The target was a bacterial polyketide cyclase.

Target sequence: MHFNLTIPIRRTPEEVFAFLRDKHAFPRQRGSPVLELEKITPGAVGIGTRFREVVRMLPLVRGEIFSRVTRFEPYRCLQEEFWGAGMSGWLTYTFNPHEGGTLLVQDQIIEVDGLLKLLMPLMRAVLVRRLRGRLIEIHNLLEDGWPVTV

Starting minibinder: MSEEEELKKFLAEFKEALKGASEEEIVKLFLSLAMEALENDDEPLIDRMLSYMEVIIEVMGGKNPKLAGILERIYDKLIRRLEEQAEEEEQ

In silico complex, binder last:
């Protein structure tokens, strides 16, 4: 499955990039589907950096997902491959200047396996809602003035 | 293959896969689908969720009939709640 989602954010591309680069440092918002998020690899975030997260995939179903940074182009592009919990694929963020802020583009490929594959008649709509919700969470944190280190 | 035929194929494969799943996993999935249905206003999607929940009840009937009866009562309440929501929107 392929998803392309966009959201305008009234912060600079440098700030939005820094926020997503340092996603492990942000508090979990109430109602967020991300329950745990940890940077596994020590040191600065870059190509090869790995993360572990626990996500609420359905209200009572959780999954552990791992990711690794595969592209790291400061202020322009951040790409990760991910796997776990019956899912795998790639997530690409692109940071486009837009009216004094940023148009954040999320391009995502998700492949499902196991029991989740058998739920395919539900999965696209459920996933779109989950992914859109995460973008809105990012938008709200950034526009509420969350501090970032550029 | 039509969308209806494709769904029937997925439901048949899902039914077989559930036979190997634990009762706890099955109940968590059932309740998750019920909660998703209440939060959704896409009627075709809700109908697909209900179809999966019906398969879960059927499989649980073979594994634990008492628990299947509980799930069936929850399903009936869900249907009534969804009907009430539709009536409120018409007002």
């Amino acid at each position: 499955m392929h998803f392309n989602l966009t959201i305008p954010i009234r912060r600079t591309p440098e700030e939005v990039f820094a926020f997503l680069r340092d996603k492990h440092a942000f508090p979990r918002q109430r109602g967020s589907p991300v329950l745990e998020l940890e940077k596994i690899t020590p040191g600065a975030v870059g190509i090869g950096t790995r993360f572990r997260e626990v996500v609420r995939m359905l209200p009572l179903v959780r999954g552990e997902i791992f990711s690794r940074v595969t592209r790291f182009e400061p202020y322009r592009c951040l790409q990760e491959e991910f796997w776990g919990a019956g899912m795998s694929g790639w997530l690409t963020y692109t940071f486009n200047p837009h009216e004094g802020g940023t148009l954040l583009v999320q391009d995502q490929i998700i492949e499902v396996d196991g029991l989740l594959k058998l739920l395919m008649p539900l999965m696209r709509a459920v996933l779109v809602r989950r992914l859109r919700g995460r973008l809105i969470e990012i938008h709200n944190l950034l526009e509420d003035g969350w501090p970032v280190t550029v | 293959m039509s969308e209806e035929e494709e769904l029937k194929k997925f439901l048949a494969e899902f039914k077989e896969a559930l036979k190997g799943a634990s009762e706890e996993e099955i109940v968590k999935l059932f309740l998750s689908l019920a909660m998703e249905a209440l939060e959704n206003d896409d009627e075709p999607l809700i109908d697909r969720m209900l179809s999966y929940m019906e398969v879960i009840i059927e499989v649980m009937g073979g594994k634990n009939p008492k628990l299947a009866g509980i799930l069936e009562r929850i399903y009936d309440k869900l249907i009534r709640r969804l009907e009430e929501q539709a009536e409120e929107e018409e007002q």

Every structure and effect described here rests on computational prediction, not measurement.

## Mutant 1

Modeling suggested that, with Leu31 to Phe, Ser32 to Trp and Leu45 to Met, the binder lost much of its affinity relative to the starting design, the initial reference. On helix 2, Leu31 had packed against target Leu60 and Ser32 had hydrogen-bonded to its backbone, while Leu45 on helix 3 met target Leu122 and Ala125. No reliable pose emerged, perhaps because tryptophan crowded the target loop.

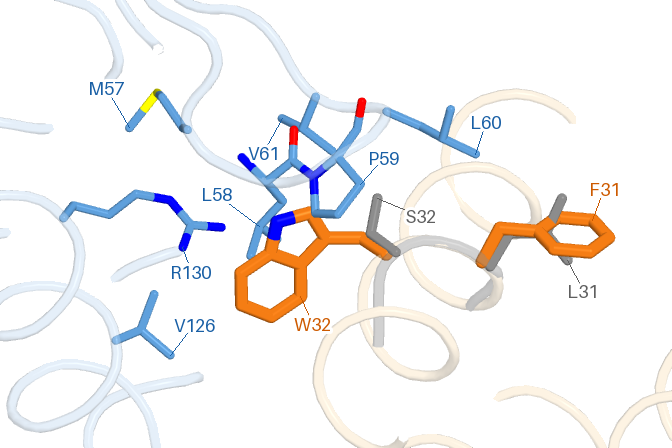
Ser32 to Trp and Leu31 to Phe are overlaid on the reference pose near target Leu58 and Leu60, with old side chains gray, new ones orange and target residues blue. Each close-up shows one of several predicted models, with close polar atoms joined by dashes; the discussion ignores those that don't recur across predictions.

## Mutant 2

With Leu7 to Tyr, Phe14 to Ile and Met49 to Phe, predicted binding went sharply downward. On helix 1, Leu7 had touched target Pro121 and Phe14 had covered target Leu115, Leu118 and Leu119; Met49 on helix 3 met target Leu122. The mutant could not be placed confidently, suggesting that shape mattered here as well as hydrophobicity.

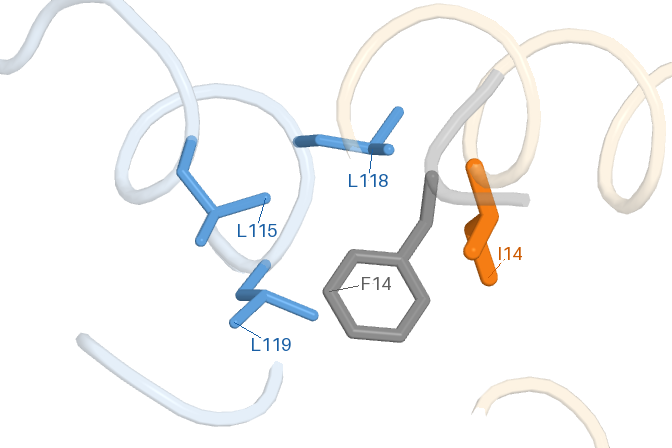
Phe14 to Ile is shown beside target Leu115, Leu118 and Leu119.

## Mutant 3

For this binder, Leu29 to Gln, Glu36 to Thr and Tyr52 to Lys were predicted to hinder binding severely. Leu29 had been peripheral, but Glu36 had formed salt bridges with target Arg129 and Arg130, and Tyr52 had hydrogen-bonded to the target Leu118 backbone amid several leucines. Losing the acid or the ring could explain the uncertain pose.

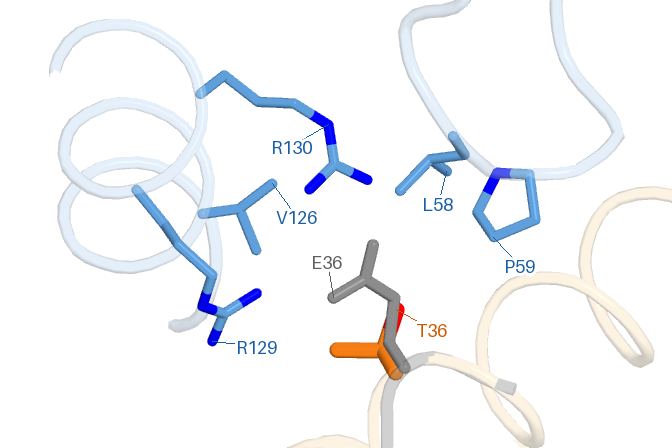
Glu36 to Thr is overlaid on the reference pose near target Arg129 and Arg130.

## Mutant 4

Modeling suggested that, upon changing Leu33 to Phe, the binder gained affinity. The helix 2 leucine had only grazed target Leu122, whereas phenylalanine packed against both Leu119 and Leu122, probably filling spare hydrophobic space. Binder Met35 also picked up target Leu60, although Phe14 and Tyr52 stopped packing against target Leu118. This mutant became the reference.

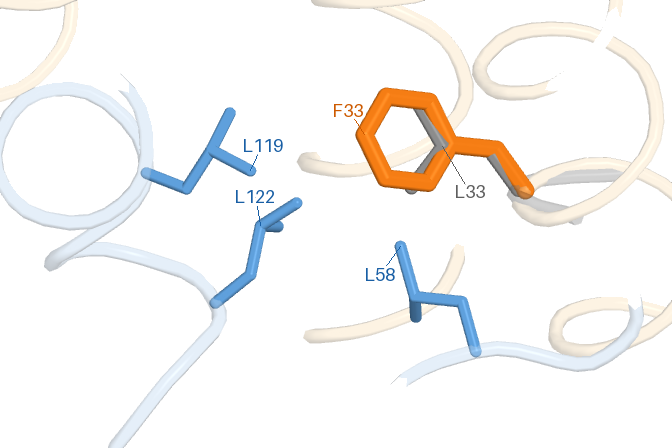
Leu33 to Phe is shown with target Leu58, Leu119 and Leu122.

## Mutant 5

Leu7 to Ile, Leu31 to Ile and Tyr52 to His sent predicted binding downward. Ile7 lost steady contact with target Pro121, and Ile31 merely brushed target Leu60. His52 gave up the tyrosine's backbone hydrogen bond and leucine packing, only skimming target Pro121. New contacts from binder Phe10 and Leu29 to target Leu119 apparently did not compensate.

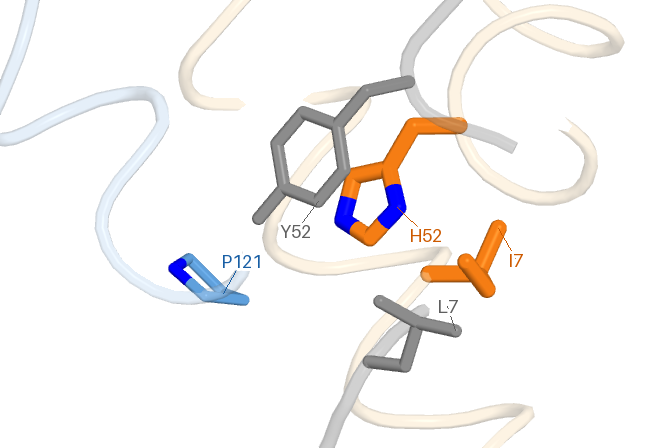
Tyr52 to His and Leu7 to Ile are shown near target Pro121, with the old binder overlaid on the new pose.

## Mutant 6

Together, Phe10 to Tyr, Ala21 to Arg and Asn40 to Val were predicted to help binding. Tyr10 kept the helix 1 contacts with target Leu118, Met120 and Pro121. Arg21 reached from a loop to target Leu115, where alanine had made no lasting contact, and Val40 on helix 2 turned a glancing contact with target Arg129 into packing. Broader coverage may explain the gain, though no substitution was isolated. All three entered the reference.

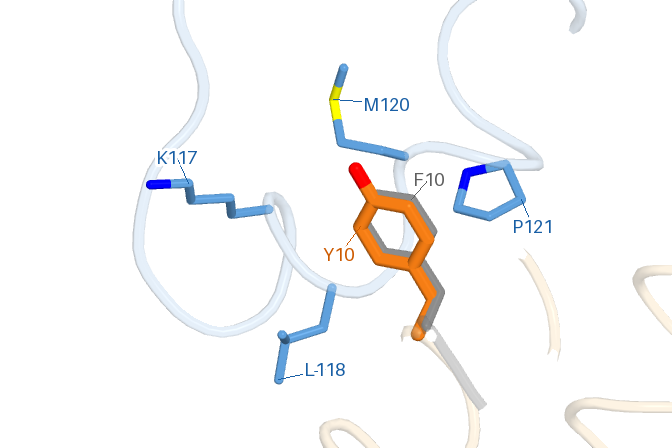
Phe10 to Tyr is shown against target Leu118, Met120 and Pro121.

## Mutant 7

Modeling indicated a large loss of affinity with Ser32 to Ile, Phe33 to Trp, Met35 to Trp and Tyr52 to Asn. Ser32 and Met35 had held the target loop around Leu60, while Phe33 and Tyr52 shared target Leu119 and Leu122. No convincing complex formed, plausibly because helix 2 grew too bulky while helix 3 lost a ring.

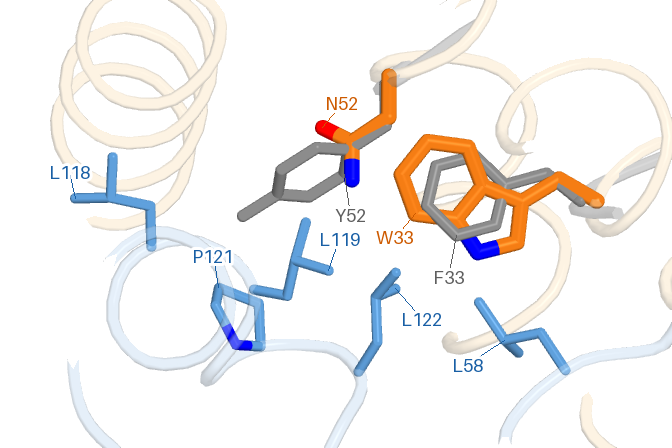
Phe33 to Trp and Tyr52 to Asn are overlaid on the reference pose near target Leu119 and Leu122.

## Mutant 8

With Phe14 to Trp, Arg21 to Lys, Lys28 to Arg and Leu45 to Phe, computed binding fell steeply. Phe14 and Arg21 had shared target Leu115, Lys28 had lain against target Leu60, and Leu45 against target Leu122 and Ala125. The pose became unreliable. Since charges were conserved, the larger rings were plausible culprits.

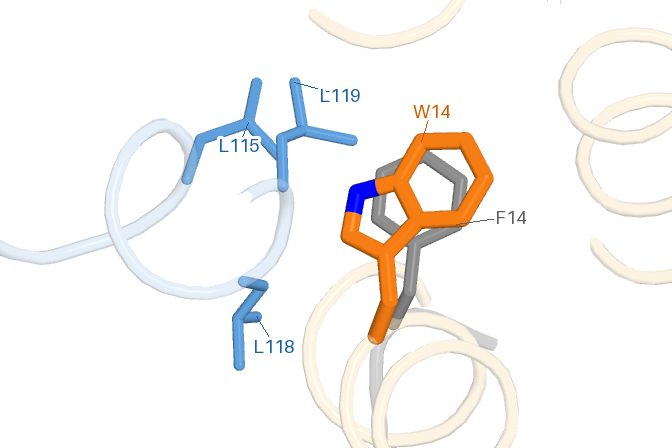
Phe14 to Trp is shown beside target Leu115, Leu118 and Leu119.

## Mutant 9

Ala17 to Arg, Lys28 to Phe and Phe33 to Glu greatly hindered modelled binding. Ala17 had sat at the fringe of target Leu115 and Leu118, Lys28 against target Leu60, and Phe33 against target Leu119 and Leu122. Burying charges among leucines is costly, which may explain why no trustworthy pose remained.

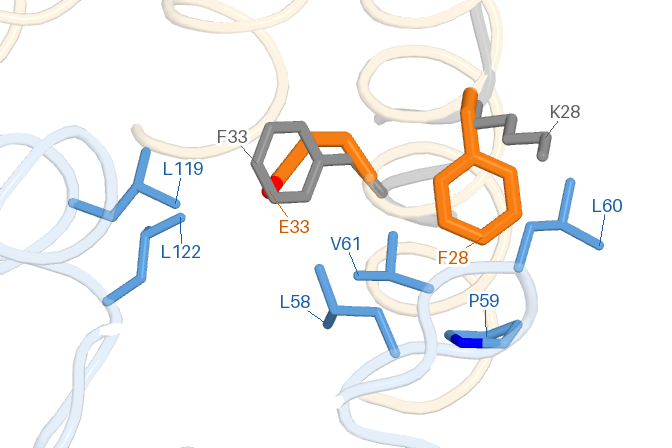
Phe33 to Glu and Lys28 to Phe are overlaid on the reference pose near target Leu60, Leu119 and Leu122.

## Mutant 10

Modeling suggested that Ala17 to Asn, Leu29 to Met, Glu36 to Asp and Leu45 to Phe cost the binder much of its affinity. In this reference the first three positions touched the target only lightly, whereas Leu45 packed against target Leu122 and Ala125. Phe45 again accompanied an unresolved pose, hinting at crowding, but was not tested alone.

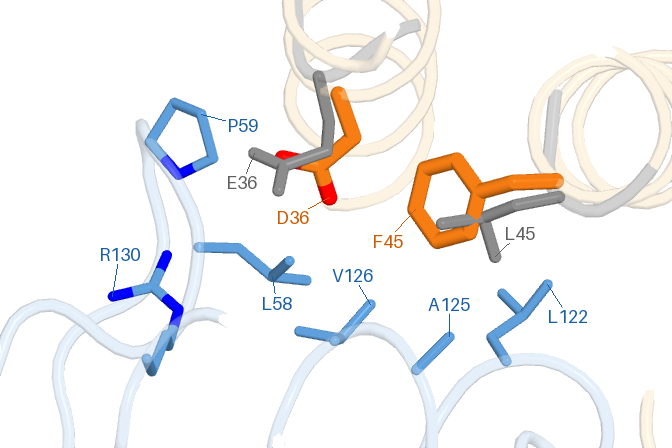
Leu45 to Phe and Glu36 to Asp are overlaid on the reference pose near target Leu122, Ala125 and Arg130.

## Mutant 11

With Lys28 to Phe, Ser32 to Asn, Glu43 to Arg and Met49 to Val, predicted binding moved upward. Phe28 extended its position's reach from target Leu60 to Val61. Asn32 kept the hydrogen bond to the target Leu60 backbone and packed against Pro59 and Leu60 as well as Leu58. On helix 3, position 43 still made no steady contact, and Val49 largely withdrew from target Leu122.

Elsewhere, binder Phe30 engaged target Leu119 and Leu122, while Leu31, Leu45 and Tyr52 of the binder shed some packing. A closer fit around the target loop probably outweighed the losses. All four substitutions entered the reference.

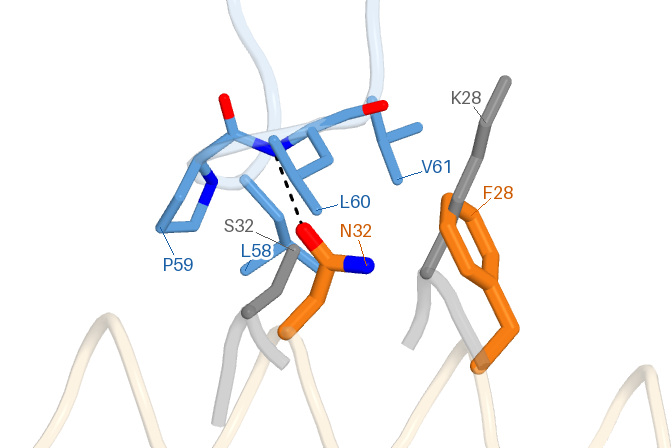
Ser32 to Asn and Lys28 to Phe are shown along target Leu58, Pro59, Leu60 and Val61.

## Mutant 12

For this binder, Met35 to Arg was predicted to hinder binding severely. Methionine had rested against target Pro59 and Leu60, and arginine alone was enough to leave the complex ill-defined. This nonpolar stretch of loop presumably offered nothing to offset burying a charge.

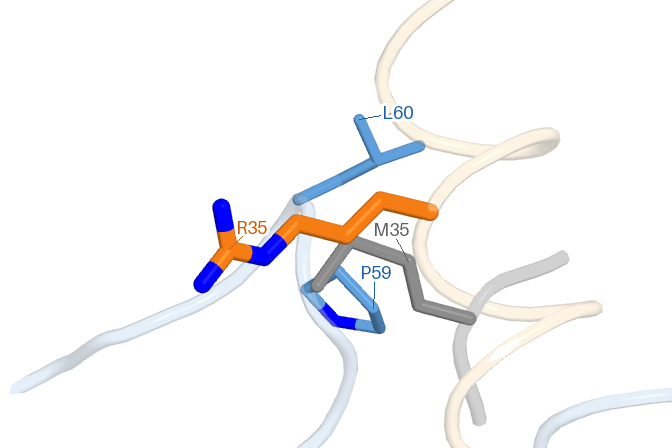
Met35 to Arg is shown beside target Pro59 and Leu60.

## Mutant 13

Modeling pointed to far lower affinity after Ala17 to Gly, Leu29 to Ile, Met35 to Gln and Glu36 to Arg. Ala17 and Leu29 had been marginal, but Met35 and Glu36 had both packed against target Pro59, with Glu36 salt-bridged to target Arg130. Added polarity at 35 and charge repulsion at 36 could each explain the lack of a dependable pose.

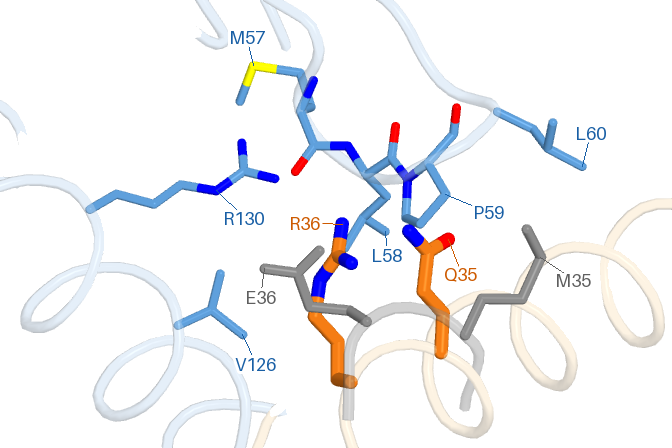
Glu36 to Arg and Met35 to Gln are overlaid on the reference pose near target Pro59, Leu60 and Arg130.

## Mutant 14

Glu36 to Asp, Arg48 to Ile and Tyr52 to Trp drove predicted binding far downward, leaving the binder's placement uncertain. On helix 3, Arg48 and Tyr52 had hydrogen-bonded to the target backbone at Pro121 and Leu118, respectively. Their replacements probably could not reproduce those bonds, and the shorter Asp36 may have fallen short of target Arg130.

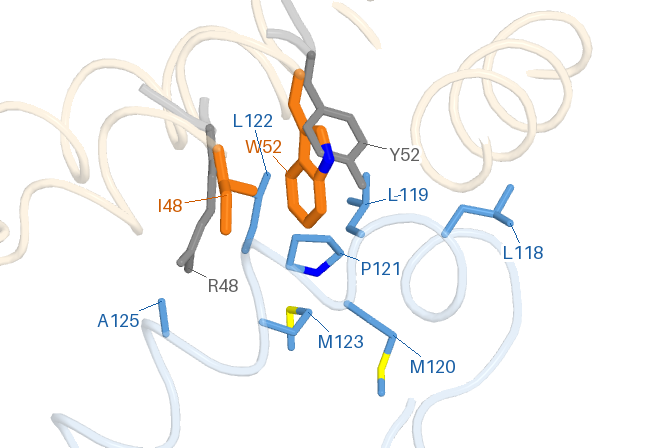
Tyr52 to Trp and Arg48 to Ile are overlaid on the reference pose near target Leu118 and Pro121.

## Mutant 15

Glu13 to Ile strongly hindered predicted binding. Both side chains merely grazed target Leu118 from helix 1, so the local contacts did not explain the drop. Nearby, binder Leu7 lost target Pro121 and Tyr10 lost target Leu118 and Met120, while binder Leu29, Arg48 and Tyr52 gained packing, possibly reflecting a tilt of helix 1 away from the target.

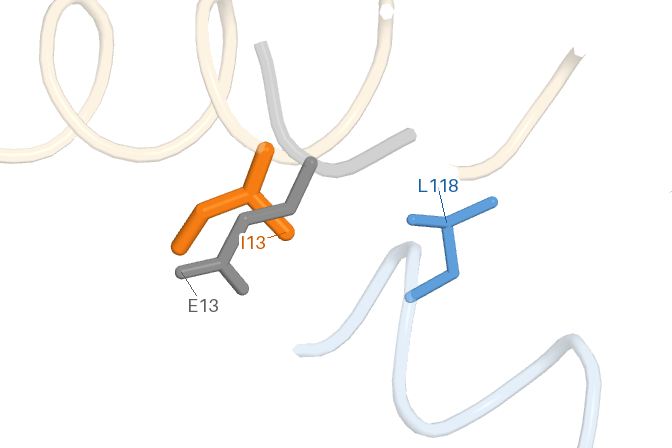
Glu13 to Ile is shown next to target Leu118.

## What the predictions favored

The best design was mutant 11, predicted to bind far better than the starting binder. It carried Phe10 to Tyr, Ala21 to Arg, Lys28 to Phe, Ser32 to Asn, Leu33 to Phe, Asn40 to Val, Glu43 to Arg and Met49 to Val.

Final sequence: MSEEEELKKYLAEFKEALKGRSEEEIVFLFLNFAMEALEVDDRPLIDRVLSYMEVIIEVMGGKNPKLAGILERIYDKLIRRLEEQAEEEEQ

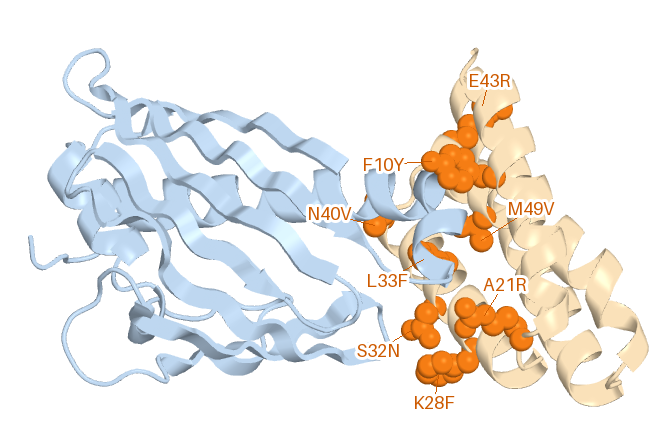
The final complex is shown with the target pale blue, the binder pale orange and the substituted side chains as orange spheres.

The predictions favored a mostly hydrophobic binder face. Against the target's helical surface from Leu115 to Leu122, that meant aromatic rings at binder positions 10, 14, 30, 33 and 52, flanked by Leu7 and Leu45. Against the target loop from Leu58 to Val61, it meant nonpolar Phe28 and Met35 around a compact hydrogen-bonding residue at 32. Binder Arg48 and Tyr52 bonded to the target backbone, Glu36 paired with target Arg130, and binder Arg21 and Val40 added packing at the edges. Only the gain from Phe33 was isolated.

The predictions argued most directly against arginine at 35 and isoleucine at 13. Less certainly, because these came in combinations, they disfavored charge at 33, tryptophan at the contact positions tried, phenylalanine at 45, and replacing Glu36 or Tyr52.